# Designing a minibinder against a DUF1905 domain-containing protein

A loop methionine stands out in this site on the target, a DUF1905 domain-containing protein from the Terrabacteria group. The first and third helices of a 65-residue minibinder close around it. All structures and effects described here come from computation, not experiment.

Target sequence: MSKVYEFETLIHPVPDKGGAYIIFPYDIREEFGKGRVKVHARFDCHPYDGSIVNMGVKDEAGNICYIIGVQKAIRAAIGKQAGDRVQVTIQERME

Starting binder: FKAMIDLFEELLRLMRDPKKKRELRRAYDKFKGAVDKGEVTRDIYNEAFVALLDFNAIVSAEQSQ

Predicted starting complex, target first:
């Protein structure tokens, strides 16, 4: 049974390279028992099938921040960029 | 840098498209080589970070269908 996660968060830049990501504010090891999780996501109302991953980002307490990329096409479709906030919906893909 | 190395290696195992796999291996070799030499600059780090985001998206799309 798949839980749906809903939250609003900041789109983070990758400096000087044109990439962007958001932080998933939960521990995927605790939530899913996995270190990489395939998901159905929505950024605002735009769907995106991707994966939550560990790329070494940490919070101020040193906890692992798991991230999901927000591709350029997605950012263009929702009219947002790094530095903007986005409404996110996440549900694990079982396939 | 260990988390990024681990992700590169996982994506290499999962990537099915042989052309994209070769591209992924090149990116991995460049970043891994810099890590091994202790020569990771900010530019090398950011390049590898974006590469991982892009290759993860490709692998995720392969697994979605």
């Amino acid at each position: 049974m798949s839980k749906v996660y809903e939250f609003e968060t900041l789109i983070h830049p990758v400096p000087d390279k044109g990439g962007a990501y958001i932080i998933f504010p939960y521990d995927i090891r605790e939530e899913f028992g996995k270190g990489r999780v395939k998901v159905h996501a929505r950024f605002d109302c735009h769907p995106y099938d991707g994966s939550i991953v560990n790329m070494g980002v940490k919070d101020e307490a040193g906890n692992i921040c798991y991230i999901i990329g927000v591709q350029k096409a997605i950012r263009a479709a929702i009219g947002k960029q790094a530095g903007d906030r986005v409404q996110v919906t996440i549900q694990e893909r079982m396939e | 840098f260990k988390a990024m190395i681990d992700l590169f290696e996982e994506l290499l195992r999962l990537m099915r498209d042989p052309k994209k796999k070769r591209e992924l291996r090149r990116a991995y070799d460049k970043f891994k080589g810099a890590v091994d030499k202790g020569e990771v600059t900010r530019d090398i780090y950011n390049e590898a970070f974006v590469a991982l985001l892009d290759f993860n998206a490709i692998v995720s799309a392969e697994q979605s269908q």

That methionine is target M55. Binder helix 3 also runs from the target's V14–G19 loop to a polar patch around target R36 and S51. Each trial edits the current lead, the best design so far.

1. Does D29N/V50E leave predicted affinity intact? No, it actually increases, and both edits carry forward. Binder V50 rests against target V14 and K17, whereas glutamate keeps the K17 contact and hydrogen-bonds to the backbone of G18 and G19. Those bonds probably explain the gain, since position 29, in helix 2, makes no lasting contact.

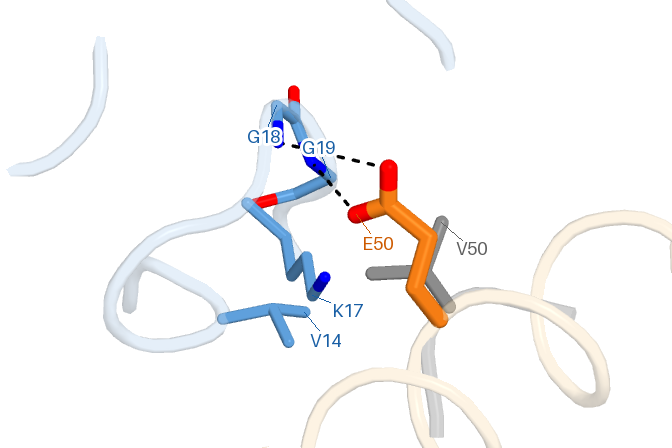
V50E beside target V14, K17, G18 and G19, with the old side chain gray, the new one orange and target residues blue. In every panel, a dashed line is a polar contact in that particular model; some don't hold up in repeat predictions, and the text doesn't count them.

2. Is predicted binding gained or reduced with K20H/D43E/E50Y? Reduced. Tyrosine lies against the target loop without glutamate's backbone hydrogen bonds, and lengthening binder D43 loses its salt bridge to target K17. Either loss could matter, while binder position 20 stays off the interface.

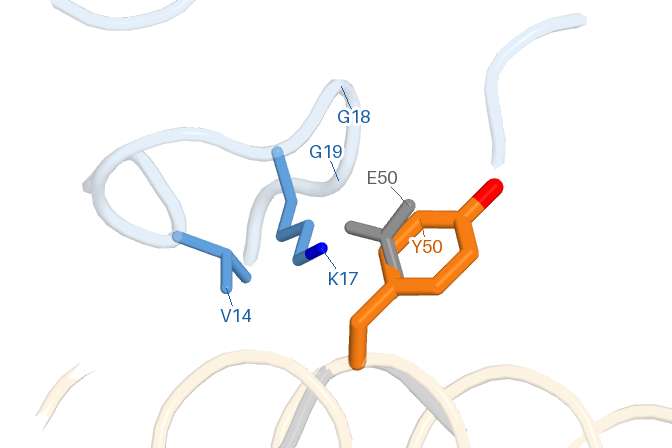
E50Y beside target V14, K17, G18 and G19.

3. How does L7M/N46T/Q63Y change binding? It erodes modelled binding. Binder M7 covers target V53 and M55 as leucine does, but T46 loses the hydrogen bond to the target's P15 backbone, and Y63 loses the one to target R36. Binder N56 and S60 also shed bonds, suggesting a wider disturbance.

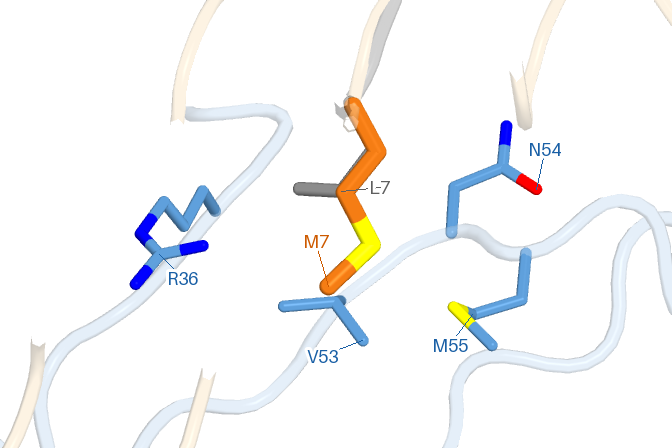
L7M beside target R36, V53, N54 and M55.

4. Does E50Y/D54N/Q63E leave binding intact? Yes, predicted binding improves, making this the current lead. Binder E63 turns a hydrogen bond with target R36 into a salt bridge, which may outweigh the backbone bonds lost at position 50. Binder position 54 only grazes target Q71, before and after.

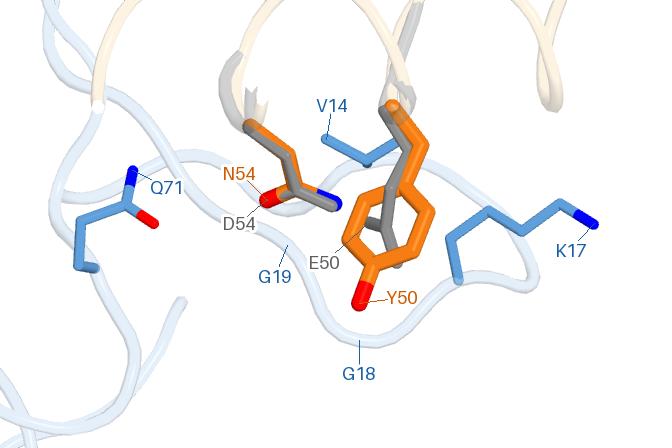
E50Y/D54N beside target V14, K17, G18, G19 and Q71.

5. Should we expect Y50I/L53I/E63Q to preserve binding or change it? Change it, much for the worse. Both isoleucines keep packing contacts, but Q63 gives up the salt bridge to target R36, and binder N56 and S60 lose their bonds to the target's S51 backbone. These polar losses are plausible causes, though no edit is isolated.

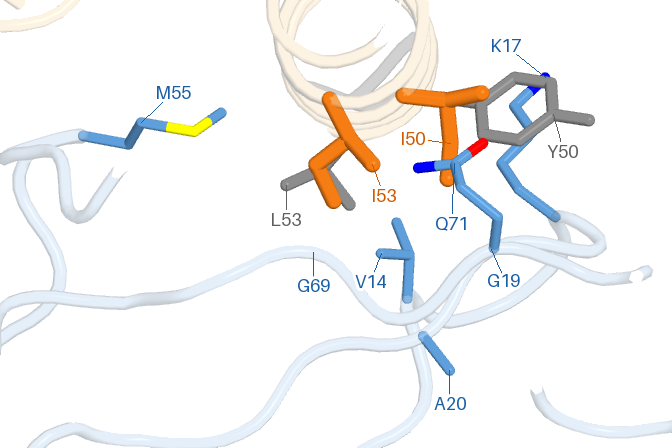
Y50I/L53I beside target V14, K17, G19, A20, M55, G69 and Q71.

6. Does N56A leave predicted affinity intact? No, it drops sharply. Binder N56, in helix 3, hydrogen-bonds to target R36 and the S51 backbone, which alanine's methyl group cannot do. The variant cannot be placed reliably on the target, so its contacts are unknown.

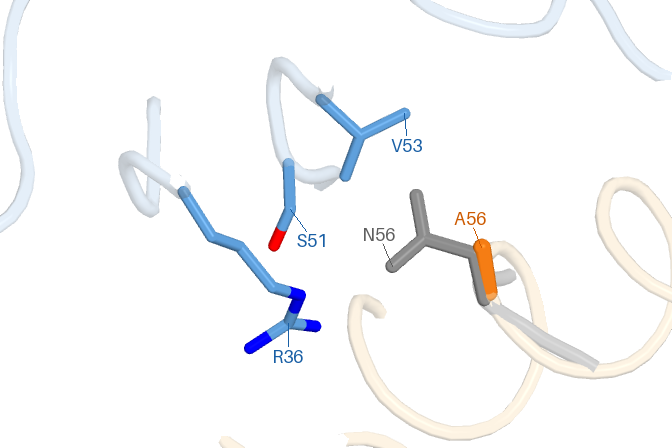
N56A, laid onto the earlier design's pose, beside target R36, S51 and V53.

7. Is computed binding gained or reduced with M4L/V59D? Greatly reduced. Binder L4 still touches target M55, and new salt bridges join binder D59 to target R93 and binder E10 to target R36. However, binder S60 loses its hold on target R36, G50 and the S51 backbone, and the new charge pairs apparently cannot compensate.

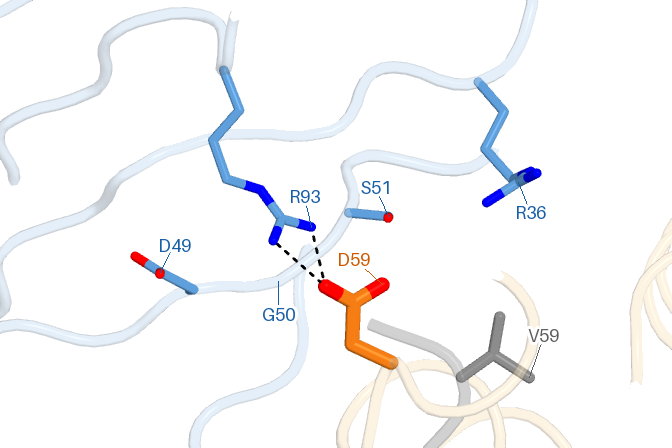
V59D beside target R36, D49, G50, S51 and R93.

8. How does F49I/S60W/E63K change binding? It severely erodes predicted binding, leaving no trustworthy placement. In the current lead, F49 nestles among target V14, Y21, M55, V57 and I67. Isoleucine may underfill that space, tryptophan may crowd the polar patch, and lysine may repel target R36, but their effects cannot be separated.

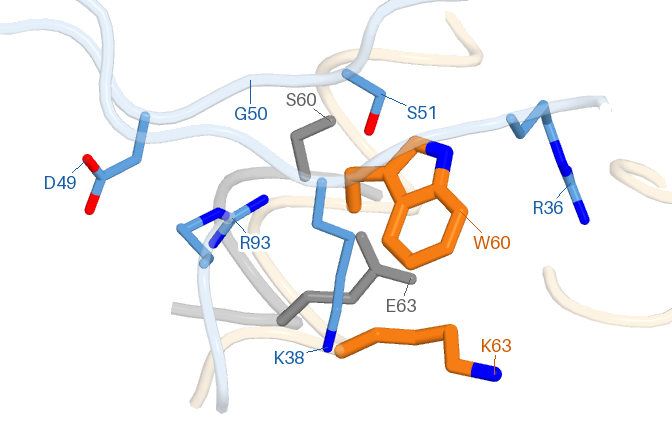
S60W/E63K beside target R36, K38, D49, G50, S51 and R93.

9. Does L7S/N46I/A57I leave binding intact? No, it badly impairs modelled binding. Binder S7 trades hydrophobic contact with target V53 and M55 for a hydrogen bond to the target's N54 backbone. Binder I46 and I57 still touch the target, but S60 loses its bond to target R36. Uncovering M55 may contribute.

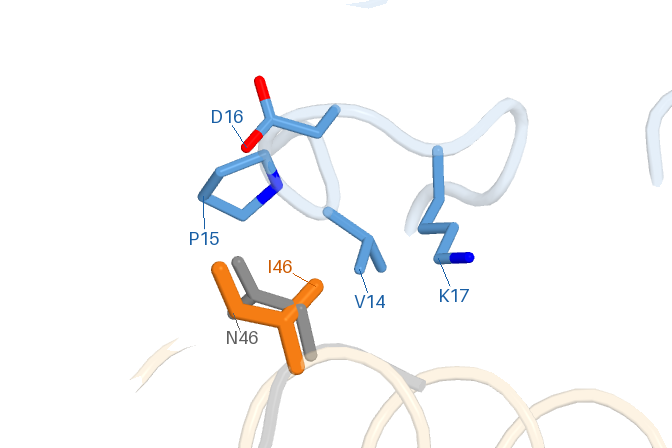
N46I beside target V14, P15, D16 and K17.

10. Should we expect Y50E to preserve binding or change it? Change it, for the better, so E50 joins the current lead. Glutamate restores the hydrogen bonds to the backbone of target G18 and G19. This lone edit suggests that the loop prefers a carboxylate accepting backbone hydrogen bonds to a ring lying across it.

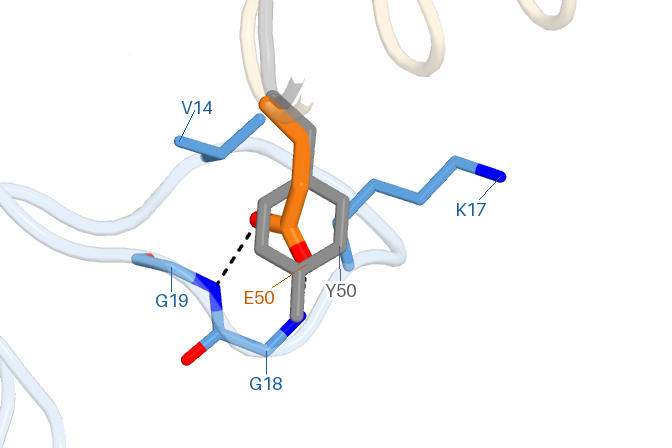
Y50E beside target V14, K17, G18 and G19.

11. Does R16K/E50A/A51S leave predicted affinity intact? No, it drops. Binder A50 still touches target K17 but cannot make glutamate's bonds to the loop. That is the likeliest cause, as binder positions 16 and 51 have no persistent target contact.

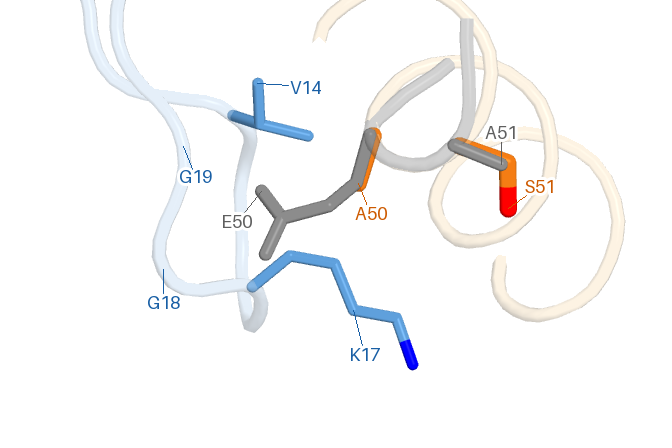
E50A/A51S beside target V14, K17, G18 and G19.

12. Is predicted binding gained or reduced with E9R/P18K/N54E? Gained, and all three edits enter the current lead. Binder positions 9 and 18, in helices 1 and 2, stay off the interface, while position 54 loses its faint touch on target Q71. The contacts do not explain this gain.

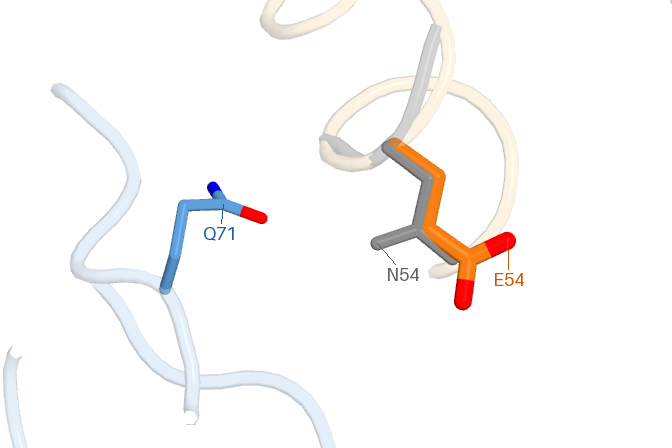
Binder N54E beside target Q71.

13. How does E50I change binding? It weakens computed binding. Isoleucine sits against target K17 and G19, but its hydrocarbon side chain cannot bond to their backbone. The salt bridge from binder D43 to target K17 also disappears, so the effect seems to spread along the loop.

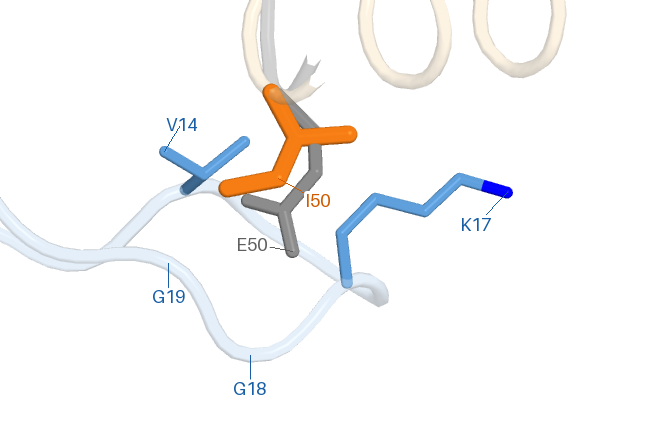
E50I beside target V14, K17, G18 and G19.

14. Does N56H leave binding intact? No, it greatly impairs predicted binding. Histidine leans on target S51 and V53 without asparagine's hydrogen bonds. Binder S60 also loses its bonds to target R36 and the S51 backbone, although binder E10 gains a salt bridge to R36. The ring probably fits this network poorly.

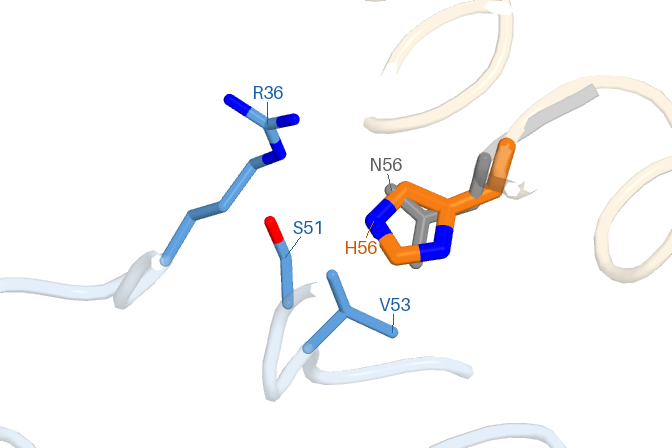
N56H beside target R36, S51 and V53.

15. Should we expect N46D/E50N/N56Q to preserve binding or change it? Change it, for the worse. Binder N50 still bonds to the target loop's backbone, and Q56 to target R36 and S51. Yet binder D46 loses the bond to target P15, and S60 the one to R36, so similar side chains appear not to be interchangeable here.

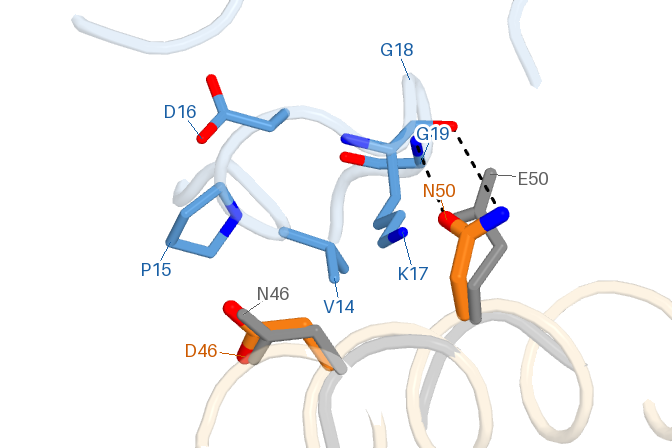
N46D/E50N beside target V14, P15, D16, K17, G18 and G19.

16. Does N56Q alone leave predicted affinity intact? No, it drops. Glutamine bonds to target R36 and S51 but misses the S51 backbone, while binder S60 loses its bonds to R36 and that backbone. One extra methylene seems enough to upset the spacing.

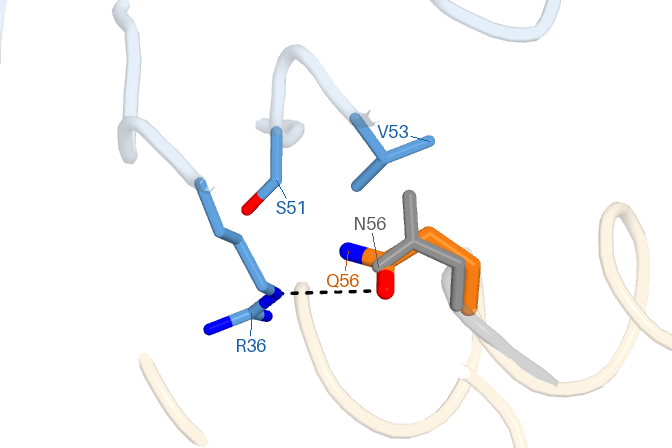
N56Q beside target R36, S51 and V53.

The best design comes from trial 12. It carries E9R/P18K/D29N/V50E/D54E/Q63E relative to the start and is predicted to bind far better, with a confidently modelled interface.

Final binder: FKAMIDLFRELLRLMRDKKKKRELRRAYNKFKGAVDKGEVTRDIYNEAFEALLEFNAIVSAEESQ

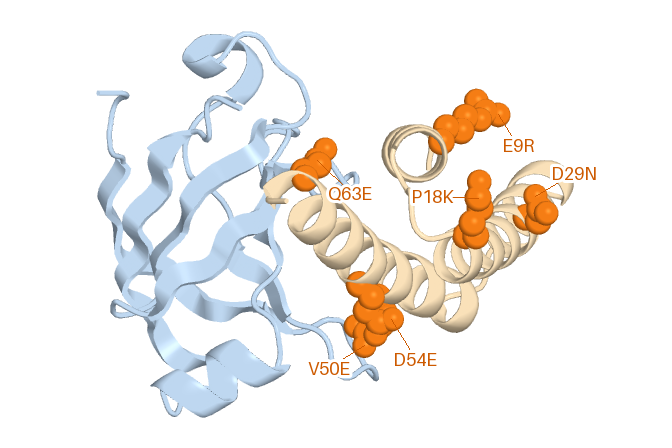
The final complex, with the target pale blue, the binder pale orange and side chains that differ from the start as orange spheres.

The predictions favor a hydrophobic center flanked by precise polar contacts. Binder A3, M4, L7, F49, L52 and L53 surround target M55. Keeping them nonpolar looks prudent, although none is tested alone.

At the target's glycine loop, the predictions favor glutamate at binder position 50 for its backbone hydrogen bonds, with D43 and N46 retained alongside. At target R36 and S51, they favor asparagine at binder position 56 over alanine, histidine or glutamine. Combined edits also point to a small hydroxyl side chain at 60 and a negative charge at 63.

The changes to avoid are those that replace position 50's backbone bonds with packing alone, alter the size of N56, or disturb the bonds of S60, even when a new salt bridge comes in exchange.